Scientist: What is the target, and which part of it does the antibody face?

Colleague: It is a 50S ribosomal protein L7ae-like protein from a Clostridiaceae bacterium. The site spans several beta strands, nearby loops and both ends of the chain shown. All structures and binding effects we discuss are computed predictions, not measurements.

Scientist: The target sequence is: MLDALKRMDKVIGIKEARKAAEANRLESLIIANDADLRVVGQLKQLCEQQGVPVHRADSMKQLGRAAGIDVGASVVGILAEQKEN

The starting antibody Fv is: VH: DVQLQESGPGLVKPSQSLSLTCSVTGYSISSSGRWSWIRQFPGNKLEWMGYISSSGSTEFNPSLKSRFSITRDTSKNQFFLKLNSVTTEDTATYYCTRNGGKRRMFLFWGQGTSVTVSS VL: DIQLTQTTSSLSASLGDRVTISCRASQDIIGFLNWYQQKPDGTVKLLIYYASYLQSGVPSRFTASGSGRDYSLAISNLEQEDIATYFCQQFISDPWTFGGGTKLEIK

Co-folded model of the target and the binder:
Amino acid sequence: MLDALKRMDKVIGIKEARKAAEANRLESLIIANDADLRVVGQLKQLCEQQGVPVHRADSMKQLGRAAGIDVGASVVGILAEQKEN
Amino acid sequence: DVQLQESGPGLVKPSQSLSLTCSVTGYSISSSGRWSWIRQFPGNKLEWMGYISSSGSTEFNPSLKSRFSITRDTSKNQFFLKLNSVTTEDTATYYCTRNGGKRRMFLFWGQGTSVTVSS
Amino acid sequence: DIQLTQTTSSLSASLGDRVTISCRASQDIIGFLNWYQQKPDGTVKLLIYYASYLQSGVPSRFTASGSGRDYSLAISNLEQEDIATYFCQQFISDPWTFGGGTKLEIK
């Protein structure tokens, strides 16, 4: 279902996604439906303020699998294509 | 303001190569973005053909196999489509496009150019 | 490849109506879907990006929603300029694919 994410440039987890958002490198953010909003809420708000689309995946287990890791993930950040100009 | 304009022959014979040009004004194709070709067949079906990025990297629809390439001339601010060994099934309207911001979408479109493959 | 199905290929409505155009993906695409308008002269314009975000300059009577496999575009207070064909497009998986289109006519 979400296996296509394995090929995308991405960051996994709140800390890495926040770093990418602050560096203006996020194309979009994916939050698992069963993630604790107390944990991910600041990141979600930051992305909304930046106009970064926020999407929901069914579960942390499903999102982690889609991102190519053996554990659940509360968030995955999809990275914009970086320019080497 | 970014503008794209397709140009090239409207008629190509089967087994020959199709070459099209996208001329870009208002923005440098080497600065940023994904510069794409999309075609629309008779009957309205749209097909993403591929892109060339501002760094020169390319990505192609697998359905085109090795027949398709995209190149560019940054000094003229143009990018090009080449499709080899065409058949009547390649008859379509061809569009060039650019994405918007950092997003995966087609924001800026040329007006399209009609290509007929016929004997 | 991910198939996008727009079940309704043609739709007829009156000025001032509200219409809804559907798009169903062959698998979950988690909102990685855009909507385009193609006018009769062939001009193409992005309406909605990432399932529900309205592109700048597009009238607010266009709205869109959806999740999982099911997405829709709604047009309220239909105007003559809305005569067009509407396409959905997914960008989660290569190759990026489009729906077959829904042609809107005003009767």

Numbering runs sequentially along each chain. How does the starting design sit?

Colleague: VH meets the target's acidic Glu27 and Glu81 with arginines. VL lays aromatic and aliphatic side chains against target Leu5, Met8, Ile30, Pro53 and His55. Each mutant is compared with the best design so far, initially this one.

Scientist: What happens with VH R34S and VL F91N together?

Colleague: The mutant performs about the same in silico and is not kept. In CDR-H1, serine gives up Arg34's salt bridge to target Glu81, while position 91 in CDR-L3 only grazes the target with either residue. VH Arg104 gains a hydrogen bond to the target's Leu79 backbone, which may offset that loss and smaller ones elsewhere.

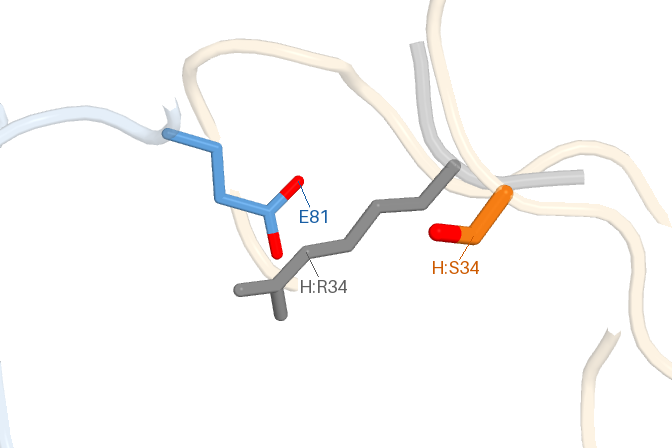
VH R34S near target Glu81, with the old side chain gray, the new one orange and target residues blue. Here and below, any dashes link polar atoms that lie close in one sampled model; the text follows the consensus of the predictions, so the two can differ.

Scientist: And VL I30T, in CDR-L1?

Colleague: It underperforms in silico. VL Ile30 hydrogen-bonds to target His55 through its backbone, and the mutant has no reliable placement on the target. Threonine has the same backbone groups, so the larger, nonpolar isoleucine may help position the loop.

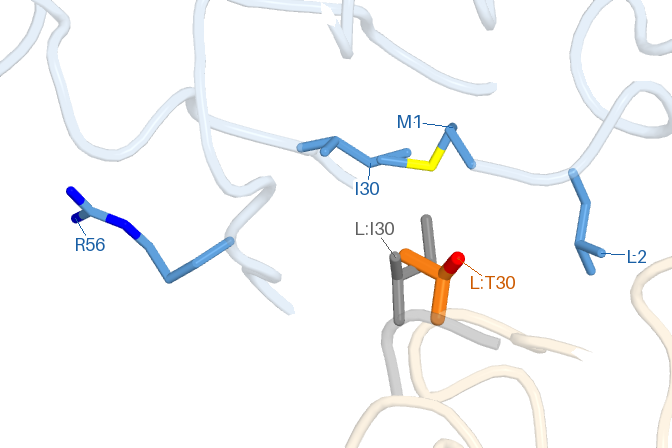
VL I30T with target Met1, Leu2, Ile30 and Arg56.

Scientist: What about VL G31F/Y53G?

Colleague: This pair underperforms in silico, leaving the binding pose uncertain. Originally, Gly31 in CDR-L1 skims target His55 and Tyr53 in CDR-L2 rests against target Pro53. One mutation adds a ring and the other removes one, and their effects cannot be separated here.

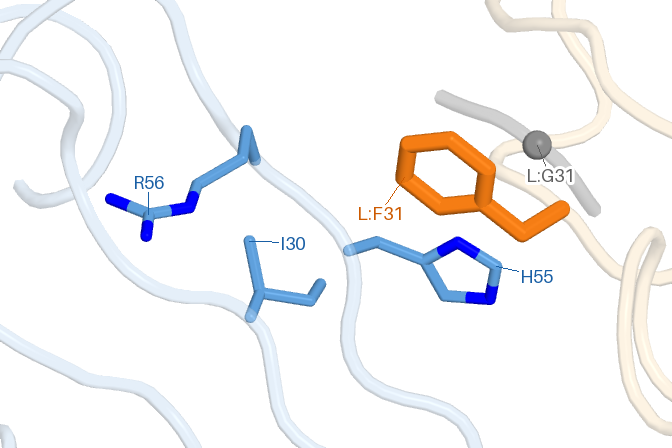
VL G31F with target Ile30, His55 and Arg56.

Scientist: How does VH N99E fare in CDR-H3?

Colleague: In silico it underperforms. Asn99 has no consistent contact with the target, and the mutant gives no dependable pose, so contacts do not explain this. An added negative charge may be unwelcome in a loop that faces target glutamates.

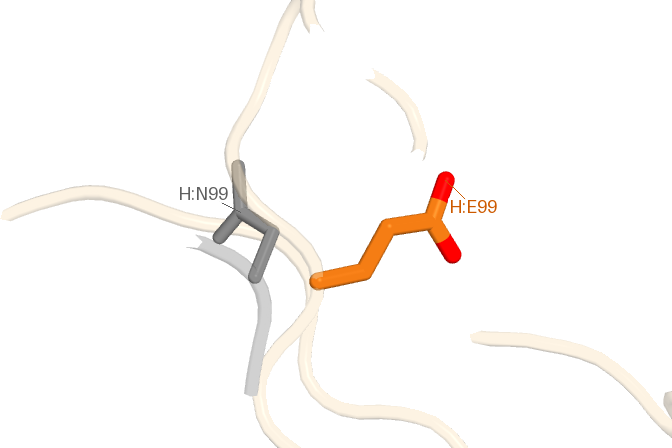
VH N99E laid onto the earlier design's pose, with no target residue close enough to draw.

Scientist: Take VH R34N with VL F32L.

Colleague: That mutant underperforms in silico and cannot be placed with confidence. It removes the arginine that pairs with target Glu81 and the CDR-L1 ring that lies against target Met8, Ile30 and His55. Since R34S was tolerated in another pair, I suspect the leucine, but neither mutation is isolated.

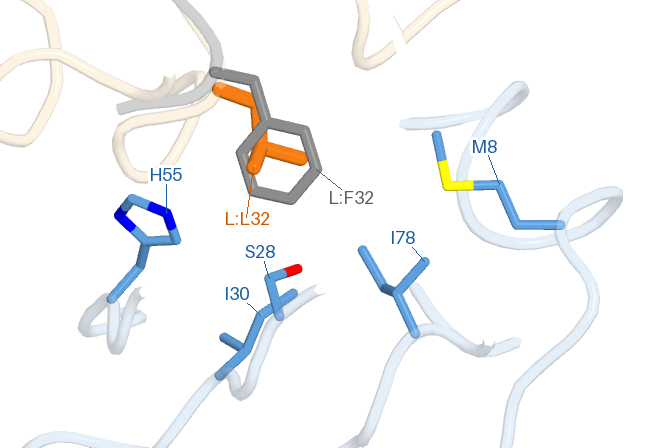
VL F32L with target Met8, Ser28, Ile30, His55 and Ile78.

Scientist: Does VH S32N change anything?

Colleague: It comes out about level in silico. This CDR-H1 serine brushes Lys83 and Asn85 in the target's tail, and asparagine brushes only Lys83. VL Ile30 picks up contact with target Ala57 without a clear benefit, so the starting design stays.

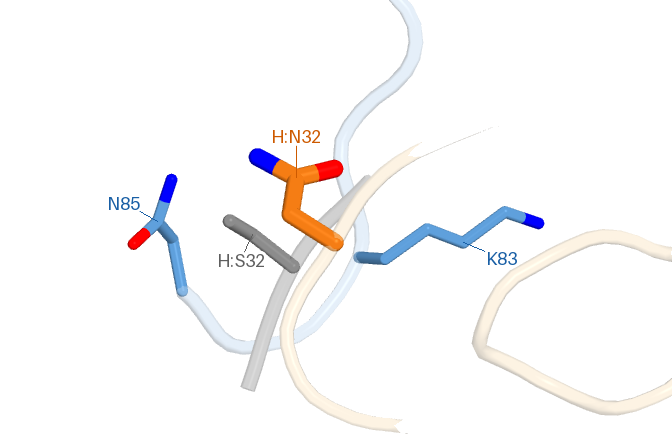
VH S32N with target Lys83 and Asn85.

Scientist: What does VL D28V do?

Colleague: It makes little difference in silico and is left aside. Asp28 in CDR-L1 touches target Met1 but sits near the like-charged target Asp58. Valine has no lasting contact, so relieving the repulsion and losing the packing may cancel.

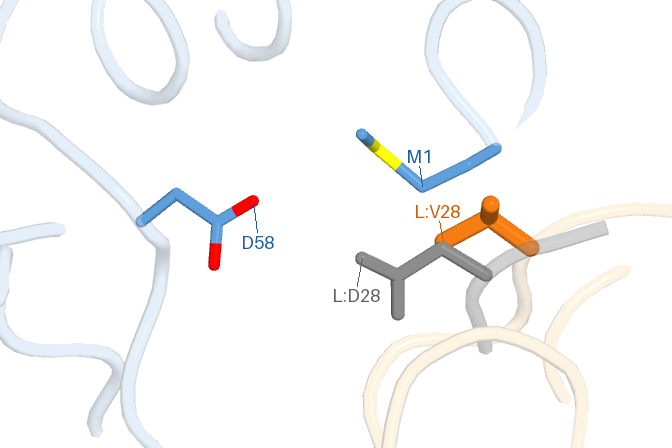
VL D28V with target Met1 and Asp58.

Scientist: And VH S31E, in CDR-H1?

Colleague: The mutant roughly ties in silico, so it is not adopted. Serine lies at the fringe of target Lys83 and Asn85. Glutamate could in principle pair with that lysine, but only skims it. VH Lys102 also loses its hydrogen bond to the target's Asn24 backbone, at no evident cost.

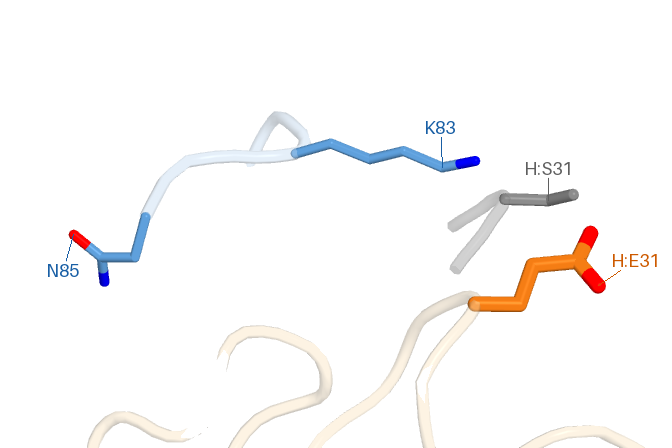
VH S31E with target Lys83 and Asn85.

Scientist: How about VH S32A together with VL G31D?

Colleague: Together they underperform in silico, and no trustworthy pose emerges. Both original residues make only glancing contact, VH Ser32 with the target's tail and VL Gly31 with target His55. Aspartate might be poorly suited near target Asp58, but the alanine could also contribute.

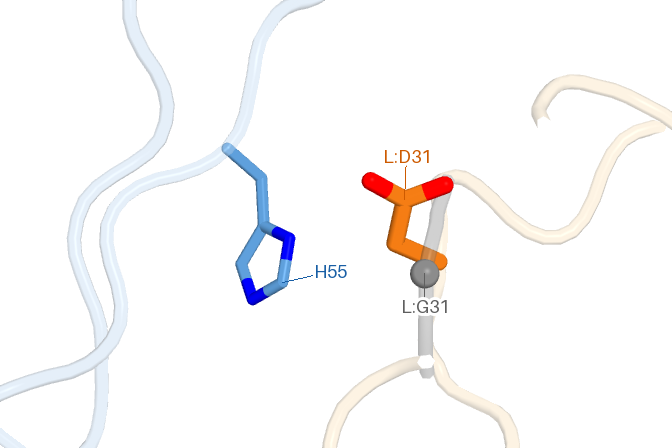
VL G31D with target His55.

Scientist: What comes of VL F32G?

Colleague: It underperforms in silico, again without a settled pose. Glycine removes the whole side chain that covers target Met8, Ile30 and His55, and makes the loop more flexible. As a single mutation, it suggests that this largely nonpolar patch needs filling.

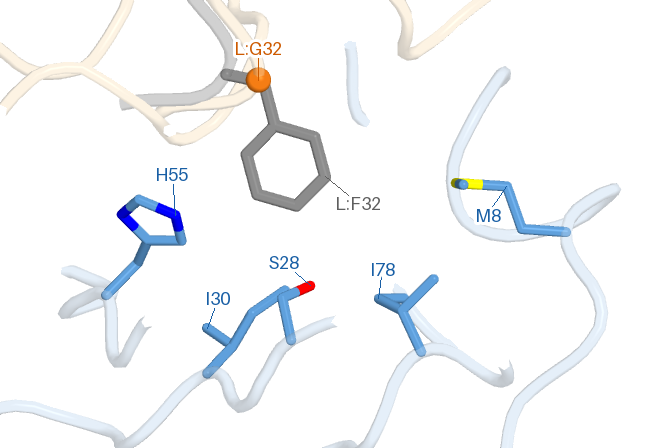
VL F32G with target Met8, Ser28, Ile30, His55 and Ile78.

Scientist: And VL S93R, in CDR-L3?

Colleague: Performance in silico is essentially unchanged. Serine just reaches target Ala4, and arginine extends lightly to Leu2 and Asp3 as well. No salt bridge forms with that aspartate, and the mutation is not carried forward.

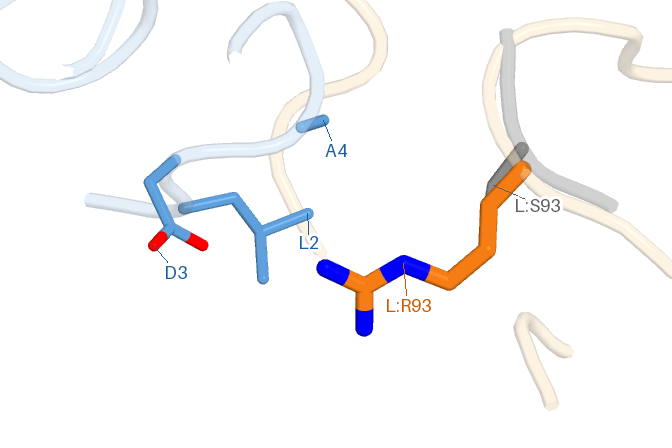
VL S93R with target Leu2, Asp3 and Ala4.

Scientist: What is the effect of VH R103H?

Colleague: The histidine mutant underperforms in silico. Arg103 in CDR-H3 hydrogen-bonds to the backbone of target Gly51, whereas the mutant's placement is uncertain. Histidine is shorter and mostly neutral, so it probably cannot stand in for that long, charged donor.

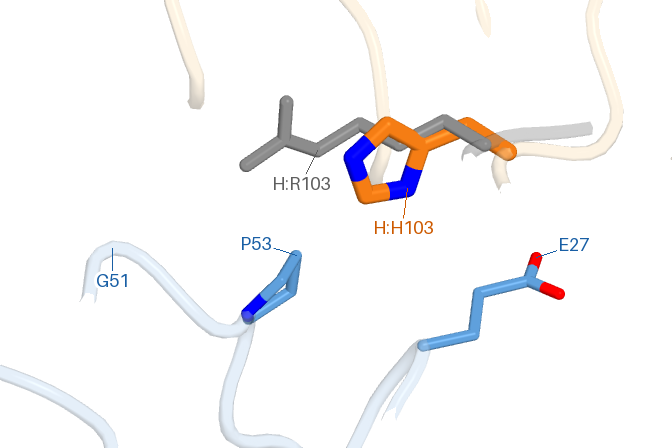
VH R103H with target Glu27, Gly51 and Pro53.

Scientist: What about VH N99R?

Colleague: It outperforms the starting design by a wide margin in silico and becomes the best design so far. Where asparagine made no regular contact, arginine forms a salt bridge with target Glu81. Its reach and positive charge seem to suit this acidic spot, which also fits the poor result with glutamate.

The surroundings adjust too. VH Arg103 settles against target Glu27, VH Arg104 hydrogen-bonds to the Leu79 backbone, and VL Tyr49 meets Pro53. Meanwhile VH Lys102 loses its contacts with the target's Asn24 backbone and Ala80, and VL Phe32 leaves His55.

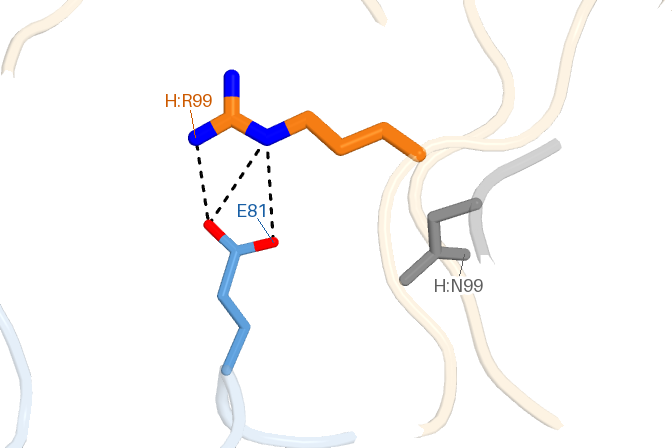
VH N99R with target Glu81, the old binder laid onto the new pose.

Scientist: On that background, what do VH S57K and VL G31F do together?

Colleague: They outperform it in silico, and both join N99R in the best design so far. Position 57 in CDR-H2 stays clear of steady contact as serine or lysine. VL Phe31, however, stacks its bulk against target His55 and Arg56, where glycine hardly reached His55.

VL Ile30 gains contact with target Ala4, VL Tyr53 with His55, and VL Asp28 no longer sits close to Asp58, although VL Phe32 loses target Ile30. The new ring is the likelier cause, but it is not tested alone. Its earlier poor showing came alongside Y53G and without Arg99, so context may matter.

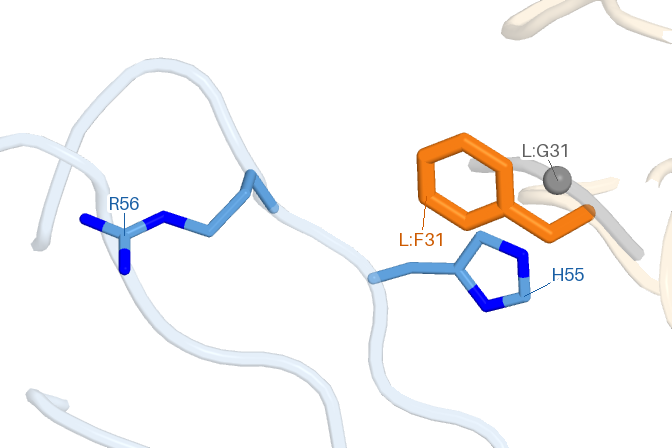
VL G31F with target His55 and Arg56.

Scientist: How does VH R103K compare?

Colleague: It underperforms the best design so far by a large margin in silico. Arginine lies along target Glu27 and hydrogen-bonds to the Gly51 backbone, while lysine only grazes both. VL Tyr50 also loses a hydrogen bond to target Ser28. The charge is preserved, so arginine's length and flat guanidinium group appear to be what count.

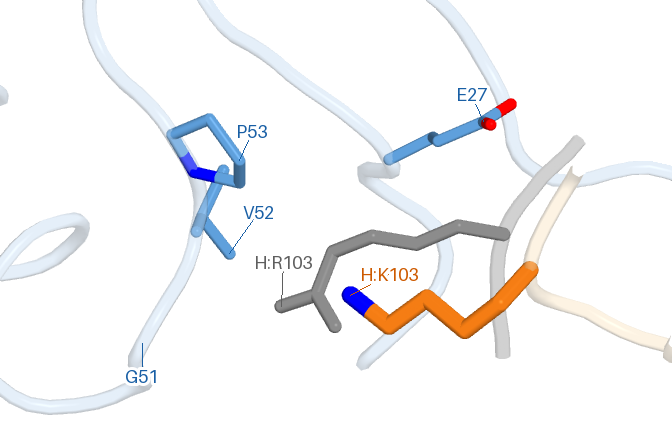
VH R103K with target Glu27, Gly51, Val52 and Pro53.

Scientist: And VH R103T with VL Y53F?

Colleague: In silico this mutant underperforms heavily. Threonine loses the Gly51 hydrogen bond and makes only faint contact with target Glu27 and Glu81. Phenylalanine still covers target Pro53 and His55, but lacks the hydroxyl and loses tyrosine's hydrogen bond to the Val54 backbone.

VL Tyr50 also slips off target His55, and a new salt bridge from VH Arg104 to Glu81 does not compensate. The other mutants at VH 103 suggest that losing arginine could be enough, so the cost of Y53F remains unknown.

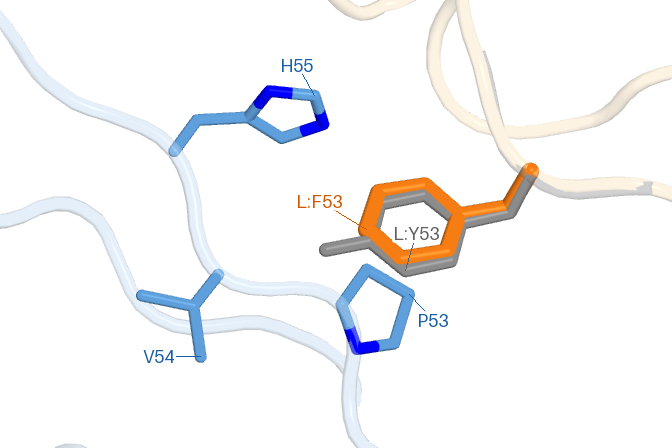
VL Y53F with target Pro53, Val54 and His55.

Scientist: What happens with VL I92M, in CDR-L3?

Colleague: It underperforms in silico. Both side chains sit against target Ala4, so the local contacts explain little. VL Tyr50 loses its hydrogen bond to target Ser28, perhaps because replacing a branched residue with a flexible one shifts how VL sits.

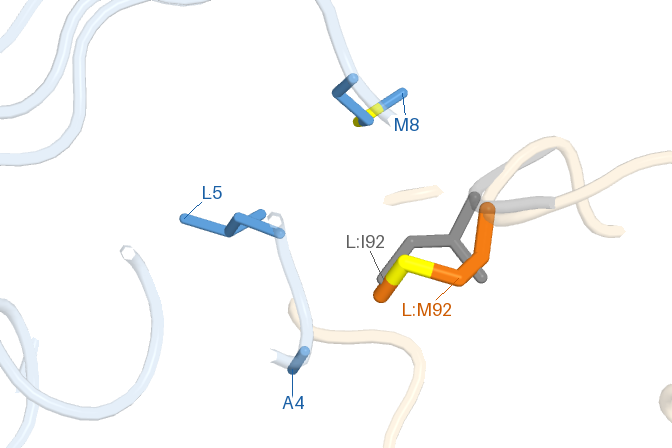
VL I92M with target Ala4, Leu5 and Met8.

Scientist: And VL F32M?

Colleague: This mutant outperforms the best design so far in silico and is kept. Methionine contacts target Leu5, Met8 and Ile78, just as phenylalanine does on this background, so the contacts do not account for the gain. A long, flexible nonpolar chain may fit the patch more comfortably. Glycine offers no such chain, and the shorter, branched leucine was tried only in a pair on the starting design.

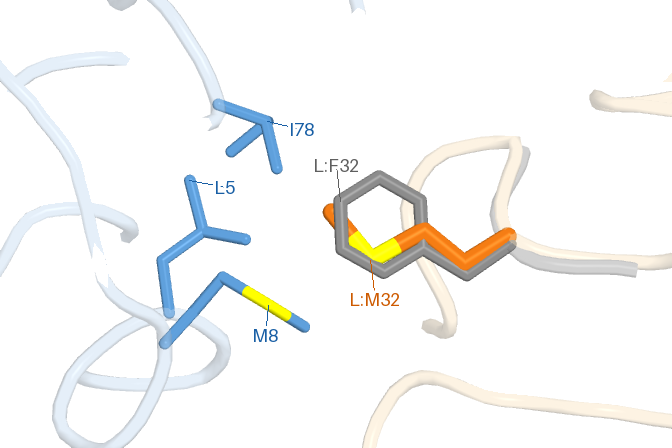
VL F32M with target Leu5, Met8 and Ile78.

Scientist: Which design is best overall?

Colleague: The one carrying VH S57K/N99R and VL G31F/F32M. It far outperforms the start in silico and has a confidently predicted interface, though whether it really binds is unknown.

Its sequence is: VH: DVQLQESGPGLVKPSQSLSLTCSVTGYSISSSGRWSWIRQFPGNKLEWMGYISSSGKTEFNPSLKSRFSITRDTSKNQFFLKLNSVTTEDTATYYCTRRGGKRRMFLFWGQGTSVTVSS VL: DIQLTQTTSSLSASLGDRVTISCRASQDIIFMLNWYQQKPDGTVKLLIYYASYLQSGVPSRFTASGSGRDYSLAISNLEQEDIATYFCQQFISDPWTFGGGTKLEIK

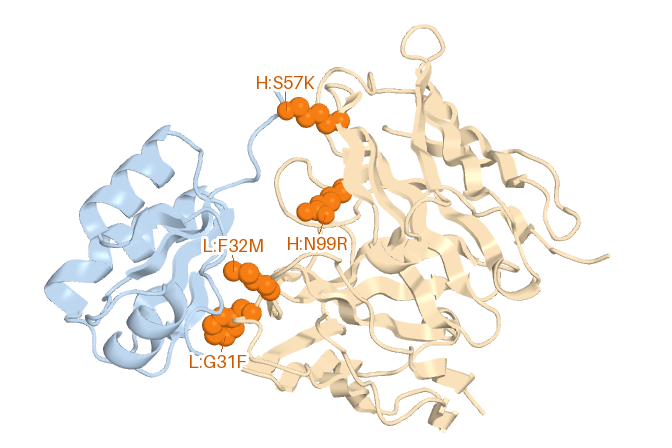
The final complex, with the target pale blue, the binder pale orange and side chains that differ from the start as orange spheres.

Scientist: So what does this target want from a binder?

Colleague: The predictions favor arginines facing its acidic residues. VH Arg99 pairs with target Glu81 and gives the largest gain, while VH Arg103 spans Glu27 and the Gly51 backbone and tolerates none of the replacements tried. VH Arg104, never mutated, forms a salt bridge with Glu27. VH Arg34 pairs with Glu81 and Glu84, though it looked replaceable in one early mutant.

On the VL side, they favor aromatic rings around target Pro53, His55 and Arg56, supplied by Tyr49, Tyr50, Tyr53 and Phe31, with Tyr50 and Tyr53 adding hydrogen bonds. The nonpolar patch of target Ala4, Leu5, Met8 and Ile78 is best served by methionine at VL 32 and isoleucine at VL 30 and 92.

They argue against an acid at VH 99, even lysine in place of VH Arg103, threonine at VL 30, glycine at VL 32 and methionine at VL 92. Charges added at the rim, at VH 31 or VL 93, form no salt bridge and bring no predicted gain.